# Side-chain edits in a nanobody directed at a CHY-type domain

The site on this CHY-type domain-containing protein posed a problem of mixed chemistry. Its short helices and neighbouring loops placed aromatic and aliphatic side chains beside acidic and polar groups, so a binder had to cover nonpolar surface without leaving buried polar atoms unpaired. All structures and binding outcomes here came from computational prediction, and none was measured.

Target sequence: MNEIYGETVDNESRCVHWHSPLDVIALKFRCCQRFYACYSCHELTGHTPQRYRLPSQEKVVMCGVCRTPMTFDQYAQLSCPNCSALFNPGCKIHYDMYFQMPN

Starting nanobody sequence: QVQLQESGGGLVQAGGSLRLSCAASEHLDNLFWMGWFRQAPGKEREFVAAIWVIIDRTYYADSVKGRFTISRDNAKRTQYLQMSSLKPEDTAVYYCAAAVPSSSDDPGQSEYYWGQGTQVTVSS

Here is the predicted structure of the unmutated complex.
Amino acid sequence: MNEIYGETVDNESRCVHWHSPLDVIALKFRCCQRFYACYSCHELTGHTPQRYRLPSQEKVVMCGVCRTPMTFDQYAQLSCPNCSALFNPGCKIHYDMYFQMPN
Amino acid sequence: QVQLQESGGGLVQAGGSLRLSCAASEHLDNLFWMGWFRQAPGKEREFVAAIWVIIDRTYYADSVKGRFTISRDNAKRTQYLQMSSLKPEDTAVYYCAAAVPSSSDDPGQSEYYWGQGTQVTVSS
């Protein structure tokens, strides 16, 4: 099944860093192709993260409620396309650390 | 301390148009997301449209795509939702929202703001 890595505190991808009720997403990292509960959870591995370029067709976000991967464009609607779980508008992603910004 | 205020709601016939506005009481530094949700009676709140500011991209729910347009005027600290080809199914309270990154050392913190909502009613 789709696994979520990091210092999680439940089965829905809440972690020691992000654990409000709607903090239920996980992030895929290019360096290891694994989903982590948040950017900070991945930093604990010591990997050098590789950013994603936008826009992308790659499924880089996963719903922690139903474990369905999705593209950033699907995530940007702040709800899961499969189970309709709402996501936190305050984003775990740290955009400037996760995405390579144009120019 | 930041307050969001919606305006522009009302009663409109099916096929008609409305423009909702959302004004912020002050400039939001480091704003990364601003958008709209709606809630119909007896239903859960659902996403309508958003601007992801840092990446300068707009997103729409499938149910409104092609009919609604979100835009932003930074000088006026206001965003707009232009609604066209309205259907009775669009009847709901529409909420404006915005999100900024946390400024604390605790990464589990984020700040988001919600408006109080404006009613849109579409008659057949």

Residues were numbered sequentially along each chain, without an antibody numbering scheme. In the starting model, binder Phe32 and Trp33 of CDR1 rested on target Pro89 and Leu78, respectively. In CDR2, binder Trp52, Ile54 and Ile55 covered the surface around target Phe72, Tyr95 and Met101, while binder Arg57 and Tyr59 engaged target Asp73.

All edits were in the binder. Each variant was made from and compared with the best design so far, called the parent sequence, and its edits were discarded unless stated otherwise.

(1) What Arg57Tyr + Gly108Asn did to predicted binding was weaken it. Binder Arg57 had formed a salt bridge with target Asp73, whereas Gly108 in CDR3 had only grazed target Trp18. The variant could not be docked with confidence, leaving the role of each edit unresolved.

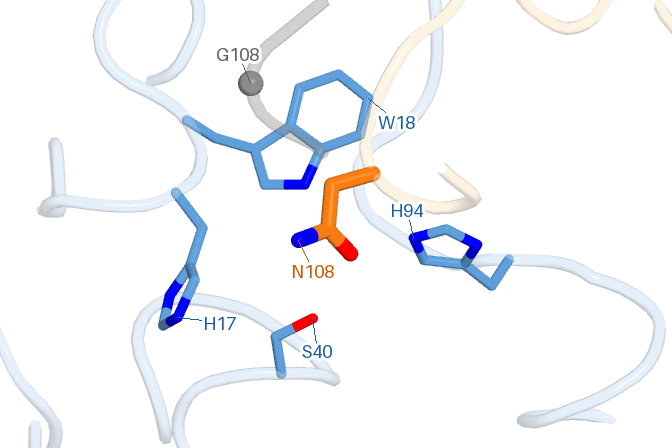
Gly108Asn is overlaid on the parent's pose near target His17, Trp18, Ser40 and His94, with the old side chain gray, the new one orange and target residues blue. These views use one predicted model apiece and draw its polar contacts as dashes; only those that persist from model to model count as bonds in the text.

(2) As a result of Asp29Leu + Arg57Tyr + Tyr112Leu, predicted affinity toward the target was gained. In a shifted pose, binder Tyr57 replaced the salt bridge with a hydrogen bond to target Asp73 and lay against target Leu54 and Phe72. A phenol plausibly suited this spot, offering a hydroxyl to the acid and a ring to its nonpolar neighbours. Binder position 29 in CDR1 stayed clear of the target, and position 112 in CDR3 remained marginal. Because Arg57Tyr had also appeared in variant 1, the gain could not be assigned to it alone. This variant became the parent sequence.

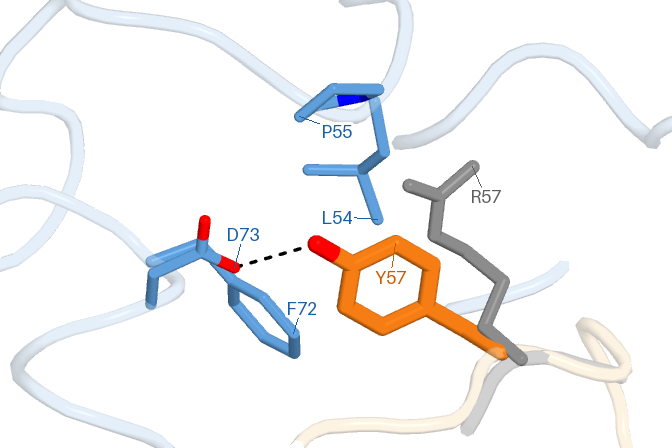
Arg57Tyr is shown with target Leu54, Pro55, Phe72 and Asp73, the old binder overlaid on the new pose.

(3) In the Ile55Val + Asp56Asn + Ser110Thr variant, predicted recognition of the target was much poorer. Binder Ile55 had packed against target Tyr95 and Phe99, Asp56 had brushed target Pro102, and Ser110 in CDR3 had hydrogen-bonded to target Asn88. No reliable pose emerged. Valine may have filled the aromatic patch less well, although that edit was not isolated.

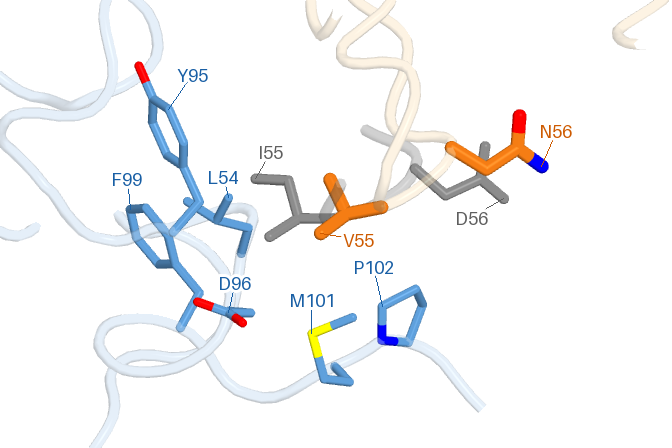
Ile55Val and Asp56Asn are overlaid on the parent's pose near target Tyr95, Phe99, Met101 and Pro102.

(4) As far as predicted binding went, Trp52Val + Tyr59Arg was strongly detrimental. Binder Trp52 had contacted target Phe72, Ala76 and Tyr95, while Tyr59 had lain along target Asp73, Ala76 and Gln77, hydrogen-bonding to the Asp73 backbone and to Gln77. With both CDR2 rings removed, the binder's placement became uncertain.

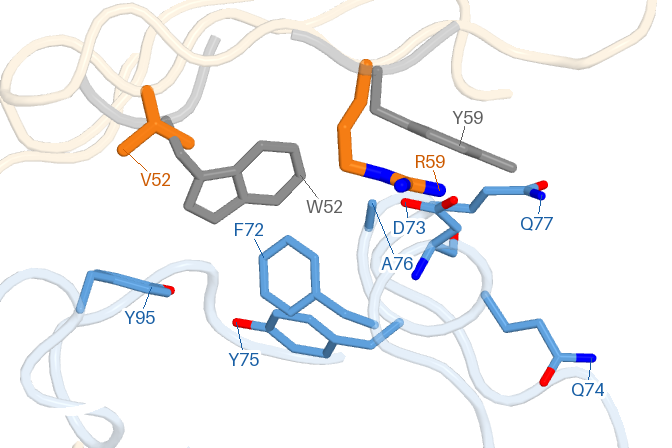
Tyr59Arg and Trp52Val are overlaid on the parent's pose beside target Phe72, Asp73, Ala76, Gln77 and Tyr95.

(5) What Phe32Lys + Tyr59Lys + Ser110Ile did to predicted binding was weaken it sharply. Binder Phe32 had covered target Pro89, Gly90 and Cys91, an uncharged stretch with little to offer lysine. The edits also removed the Tyr59 ring and the Ser110 hydroxyl that had bonded to target Asn88. No dependable complex was obtained to separate these effects.

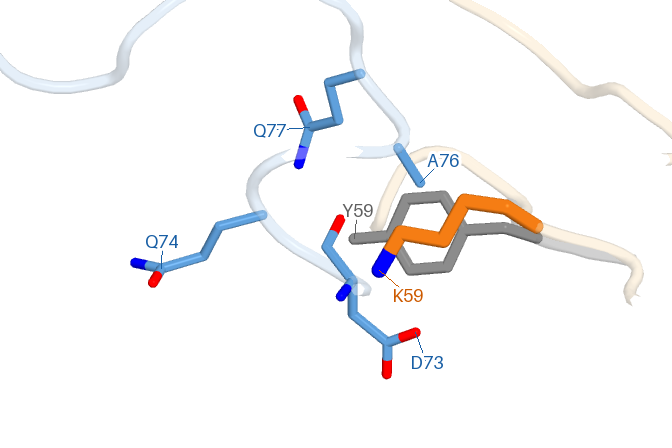
Tyr59Lys is overlaid on the parent's pose near target Asp73, Ala76 and Gln77.

(6) As a result of Trp52Phe + Ser104Glu + Gly108Asn, much predicted affinity was lost. Phenylalanine could not reproduce the hydrogen bond from binder Trp52 to target Tyr95. In CDR3, Ser104 had lacked a stable contact and Gly108 had skimmed the loop around target Trp18. Without a trustworthy pose, the cause remained open.

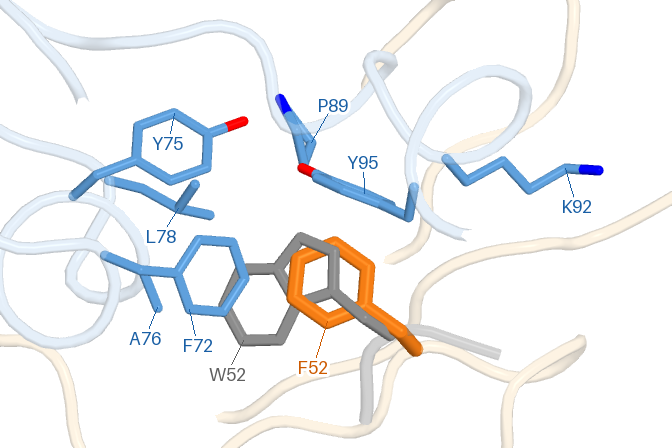
Trp52Phe is shown among target Phe72, Tyr75, Ala76, Pro89 and Tyr95.

(7) In the Ile54Leu + Ile55Leu + Asp56Tyr + Pro107Met variant, predicted recognition was far poorer. Binder Ile54 had touched target Asp96, and Ile55 target Tyr95 and Phe99; Asp56 and CDR3 Pro107 had been peripheral. The model found no convincing arrangement. Leucine preserved hydrophobicity but moved the side-chain branch, which may have disturbed the fit.

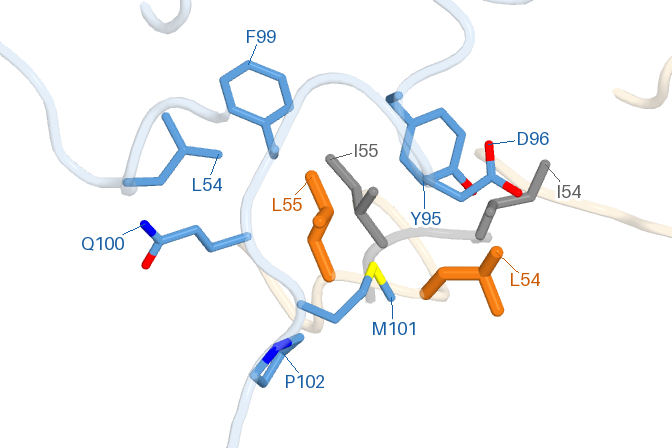
Ile55Leu and Ile54Leu are shown near target Tyr95, Asp96, Phe99 and Met101.

(8) As far as predicted binding went, Trp33Tyr + Ile54Val + Tyr59Lys + Gly108Ser was detrimental. Binder Trp33 had rested on target Leu78 and Pro89, and Ile54 on target Asp96. The pose was again unresolved. As in variants 4 and 5, a cation replaced binder Tyr59, suggesting that a charge near target Asp73 was no substitute for the ring.

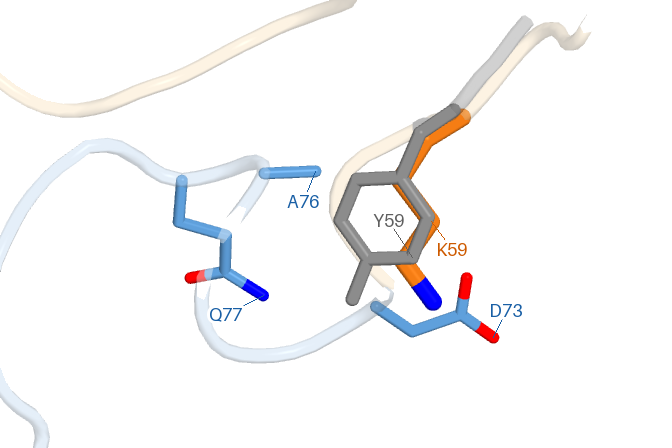
Tyr59Lys is shown beside target Asp73, Ala76 and Gln77.

(9) What Trp33Tyr + Trp52Val + Gly108Asn did to predicted binding was leave it about as it was. Binder Tyr33 kept the contacts with target Leu78 and Pro89 and added a hydrogen bond to the target Ala76 backbone. Binder Val52 still reached target Phe72 and Tyr95, but lost Ala76 and the hydrogen bond to Tyr95. Asn108 stayed peripheral. The gain and losses may have cancelled, and Trp52Val alone evidently did not always disrupt the complex.

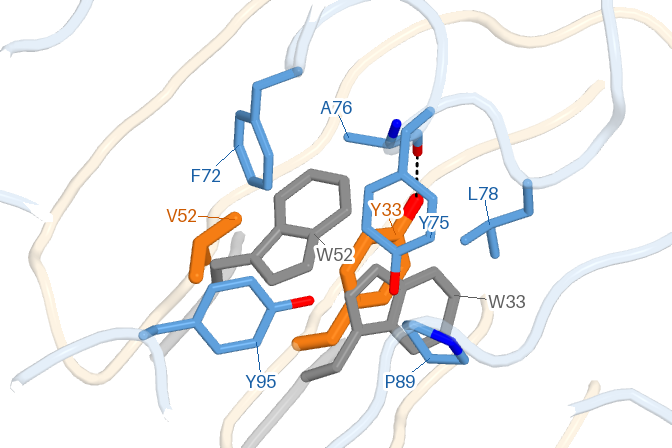
Trp52Val and Trp33Tyr are shown with target Phe72, Ala76, Leu78, Pro89 and Tyr95.

(10) As a result of Phe32Val + Trp33Tyr + Gly108Asn + Gln109Glu, substantial predicted affinity was gained. Binder Tyr33 again bonded to the target Ala76 backbone and packed against Ala76, Leu78 and Pro89, this time with binder Trp52 retained. Its hydroxyl probably satisfied a backbone group beside nonpolar surface, though no edit was isolated. Val32 only grazed target Pro89 and Cys91, and Asn108 and Glu109 made no lasting contact. Binder Ile55 gained target Phe72, while Tyr59 let go of target Gln77. This variant became the parent sequence.

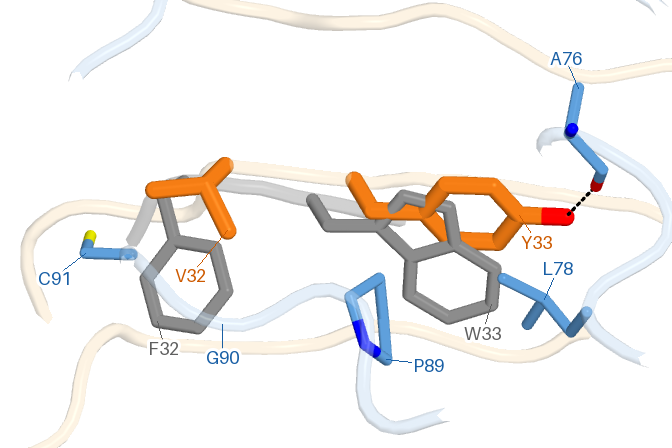
Trp33Tyr and Phe32Val are shown with target Ala76, Leu78, Pro89, Gly90 and Cys91.

(11) In the Trp52Leu + Ile54Leu + Pro101Phe + Pro107Tyr variant, predicted recognition was much poorer. Binder Trp52 had spanned target Phe72, Tyr75, Ala76, Pro89 and Tyr95; in the shifted pose, Leu52 kept only Phe72. Binder Leu54 lost target Asp96, while the new CDR3 rings at 101 and 107 merely preserved contacts with target Cys91 and His19. Thinner CDR2 packing was a likely contributor.

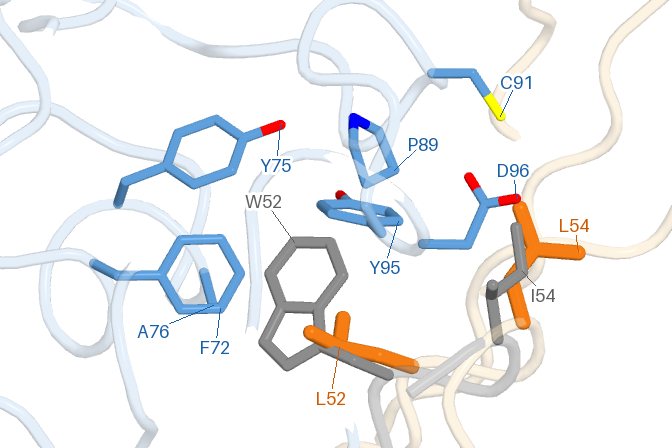
Trp52Leu and Ile54Leu are shown near target Phe72, Tyr75, Ala76, Tyr95 and Asp96.

(12) As far as predicted binding went, Ile54Leu + Ser102Ala + Asn108Asp + Ser110Thr was strongly detrimental. Binder Ile54 had contacted target Asp96, Ser102 target Trp18, and Ser110 target Asn88, while Asn108 had been free. No credible pose explained the loss, although Ile54Leu and Ser110Thr had each appeared in poorer variants before.

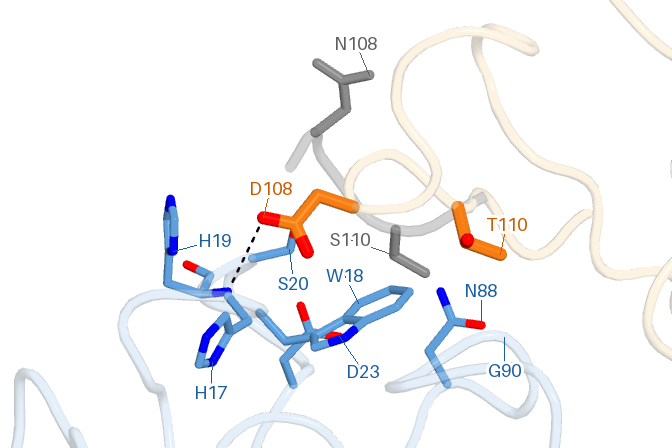
Asn108Asp and Ser110Thr are shown near target His17, Trp18, His19, Asp23 and Asn88.

(13) What Tyr33Ser + Asn108Thr + Glu109Met + Leu112Phe did to predicted binding was weaken it greatly. Binder Tyr33 and Leu112 had both covered target Leu78 and Pro89, whereas positions 108 and 109 had made no steady contact. The complex was poorly defined. Serine was probably too short to supply either the ring's packing or its bond to the target Ala76 backbone.

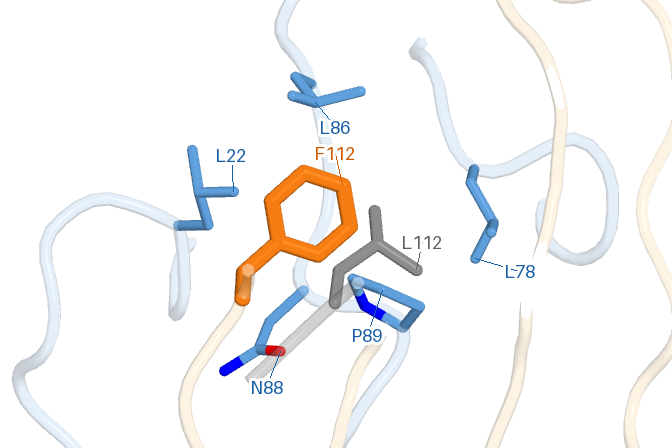
Leu112Phe is shown near target Leu22, Leu78, Leu86, Asn88 and Pro89.

(14) As a result of Ile55Thr + Ser104Arg, much predicted affinity was lost. Binder Ile55 had sat among target Phe72, Tyr95, Phe99 and Met101, and Ser104 against target Trp18. No firm pose was found. Threonine may have been too small and polar for that hydrophobic cluster, though the bulky arginine could also have contributed.

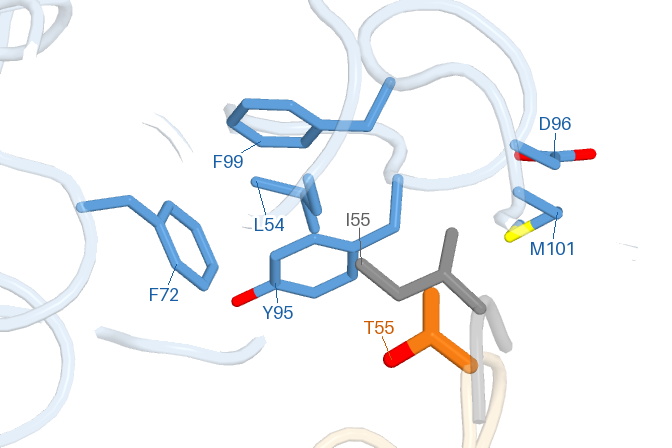
Ile55Thr is shown among target Phe72, Tyr95, Phe99 and Met101.

(15) In the Tyr33Trp + Trp52Phe + Tyr59Gln variant, predicted recognition was far poorer. The edits removed the binder hydroxyl that had bonded to the target Ala76 backbone, shrank the ring at 52, and replaced the ring lying on target Asp73. The resulting pose was too uncertain to apportion the loss.

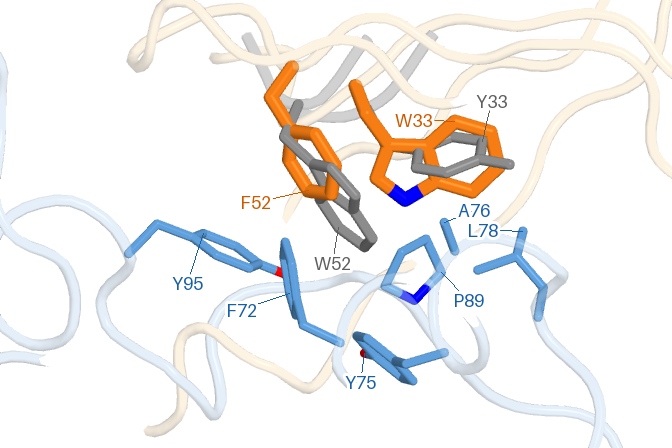
Trp52Phe and Tyr33Trp are overlaid on the parent's pose near target Phe72, Ala76, Leu78, Pro89 and Tyr95.

(16) As far as predicted binding went, Trp52Phe + Ser110Asp was beneficial. Binder Phe52 kept target Phe72, Tyr75, Ala76 and Tyr95 but released Pro89, and Asp110 gave up the hydrogen bond to target Asn88. Binder Pro107 gained a backbone-to-backbone hydrogen bond with target Ser20. CDR3 may have settled more favorably, but the contacts did not clearly explain the gain. Given variants 6 and 15, the effect of Trp52Phe appeared to depend on its companions. This variant became the parent sequence.

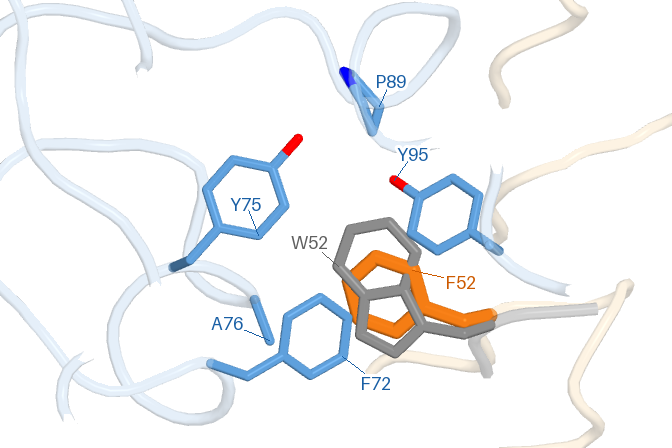
Trp52Phe is shown with target Phe72, Tyr75, Ala76, Pro89 and Tyr95.

(17) What Tyr57Asn + Glu111Pro did to predicted binding was weaken it markedly. Binder Asn57 lost the packing against target Leu54, Pro55 and Phe72 and the bond to Asp73, touching target Met101 instead. Pro111 in CDR3 met target Leu22 and Asn88, but the pose shifted and framework Phe37 left target Gln77 and Leu78. The new contacts apparently did not make up for those lost.

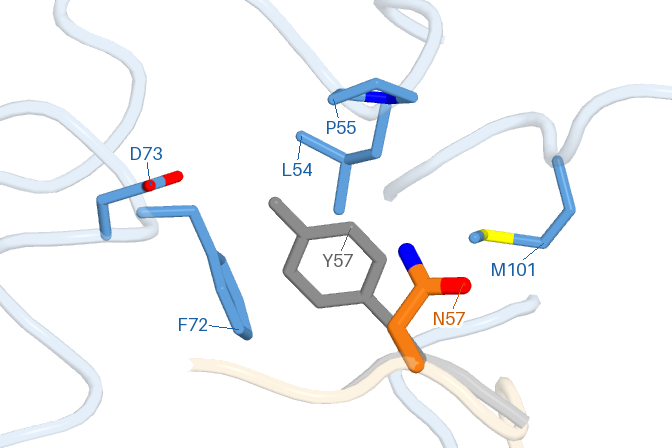
Tyr57Asn is shown with target Leu54, Pro55, Phe72, Asp73 and Met101.

(18) As a result of Ser102Val + Pro107Lys, predicted affinity was lost. Binder Ser102 had packed against target Trp18 and Cys91 and hydrogen-bonded to Asn88 and the Gly90 backbone; Val102 held none of these. Lys107 only brushed target His19 and lacked the backbone bond to Ser20. Binder Asn108 picked up target His17 and Trp18, apparently without offsetting the loss.

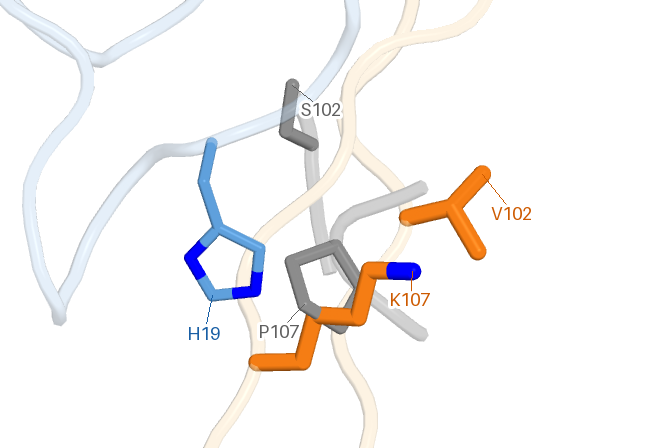
Pro107Lys and Ser102Val are shown with target His19, the old binder overlaid on the new pose.

Variant 16 was the best design overall, with a confidently modelled interface and predicted binding far better than at the start. It carried Asp29Leu + Phe32Val + Trp33Tyr + Trp52Phe + Arg57Tyr + Gly108Asn + Gln109Glu + Ser110Asp + Tyr112Leu.

Final sequence: QVQLQESGGGLVQAGGSLRLSCAASEHLLNLVYMGWFRQAPGKEREFVAAIFVIIDYTYYADSVKGRFTISRDNAKRTQYLQMSSLKPEDTAVYYCAAAVPSSSDDPNEDELYWGQGTQVTVSS

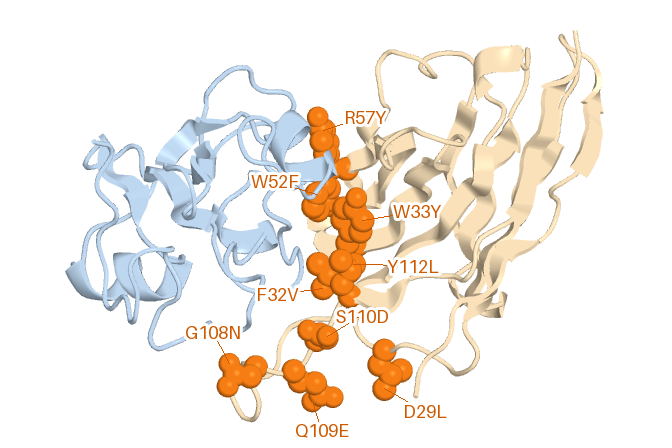
The final complex is shown with the target pale blue, the binder pale orange and side chains differing from the start as orange spheres.

The predictions favored a largely nonpolar CDR2, with an aromatic ring at binder position 52 against target Phe72, Tyr75, Ala76 and Tyr95, and isoleucines at 54 and 55 over the surface around target Tyr95, Phe99 and Met101. They favored tyrosines at binder positions 33 and 57, where a ring could pack while its hydroxyl bonded to the target Ala76 backbone or Asp73, and at 59, lying along target Asp73 and Ala76. Framework Phe37 and Phe47 covered target Gln77, and binder Leu112 covered target Leu78 and Pro89. In CDR3, compact Ser102 and Pro107 supplied hydrogen bonds to the target loops.

The predictions disfavored replacing either isoleucine even conservatively, placing a cation or amide at binder position 59, putting short polar residues at 33 or 57, and altering Ser102 or Pro107. Since every variant combined edits, these preferences remained inferences about individual positions.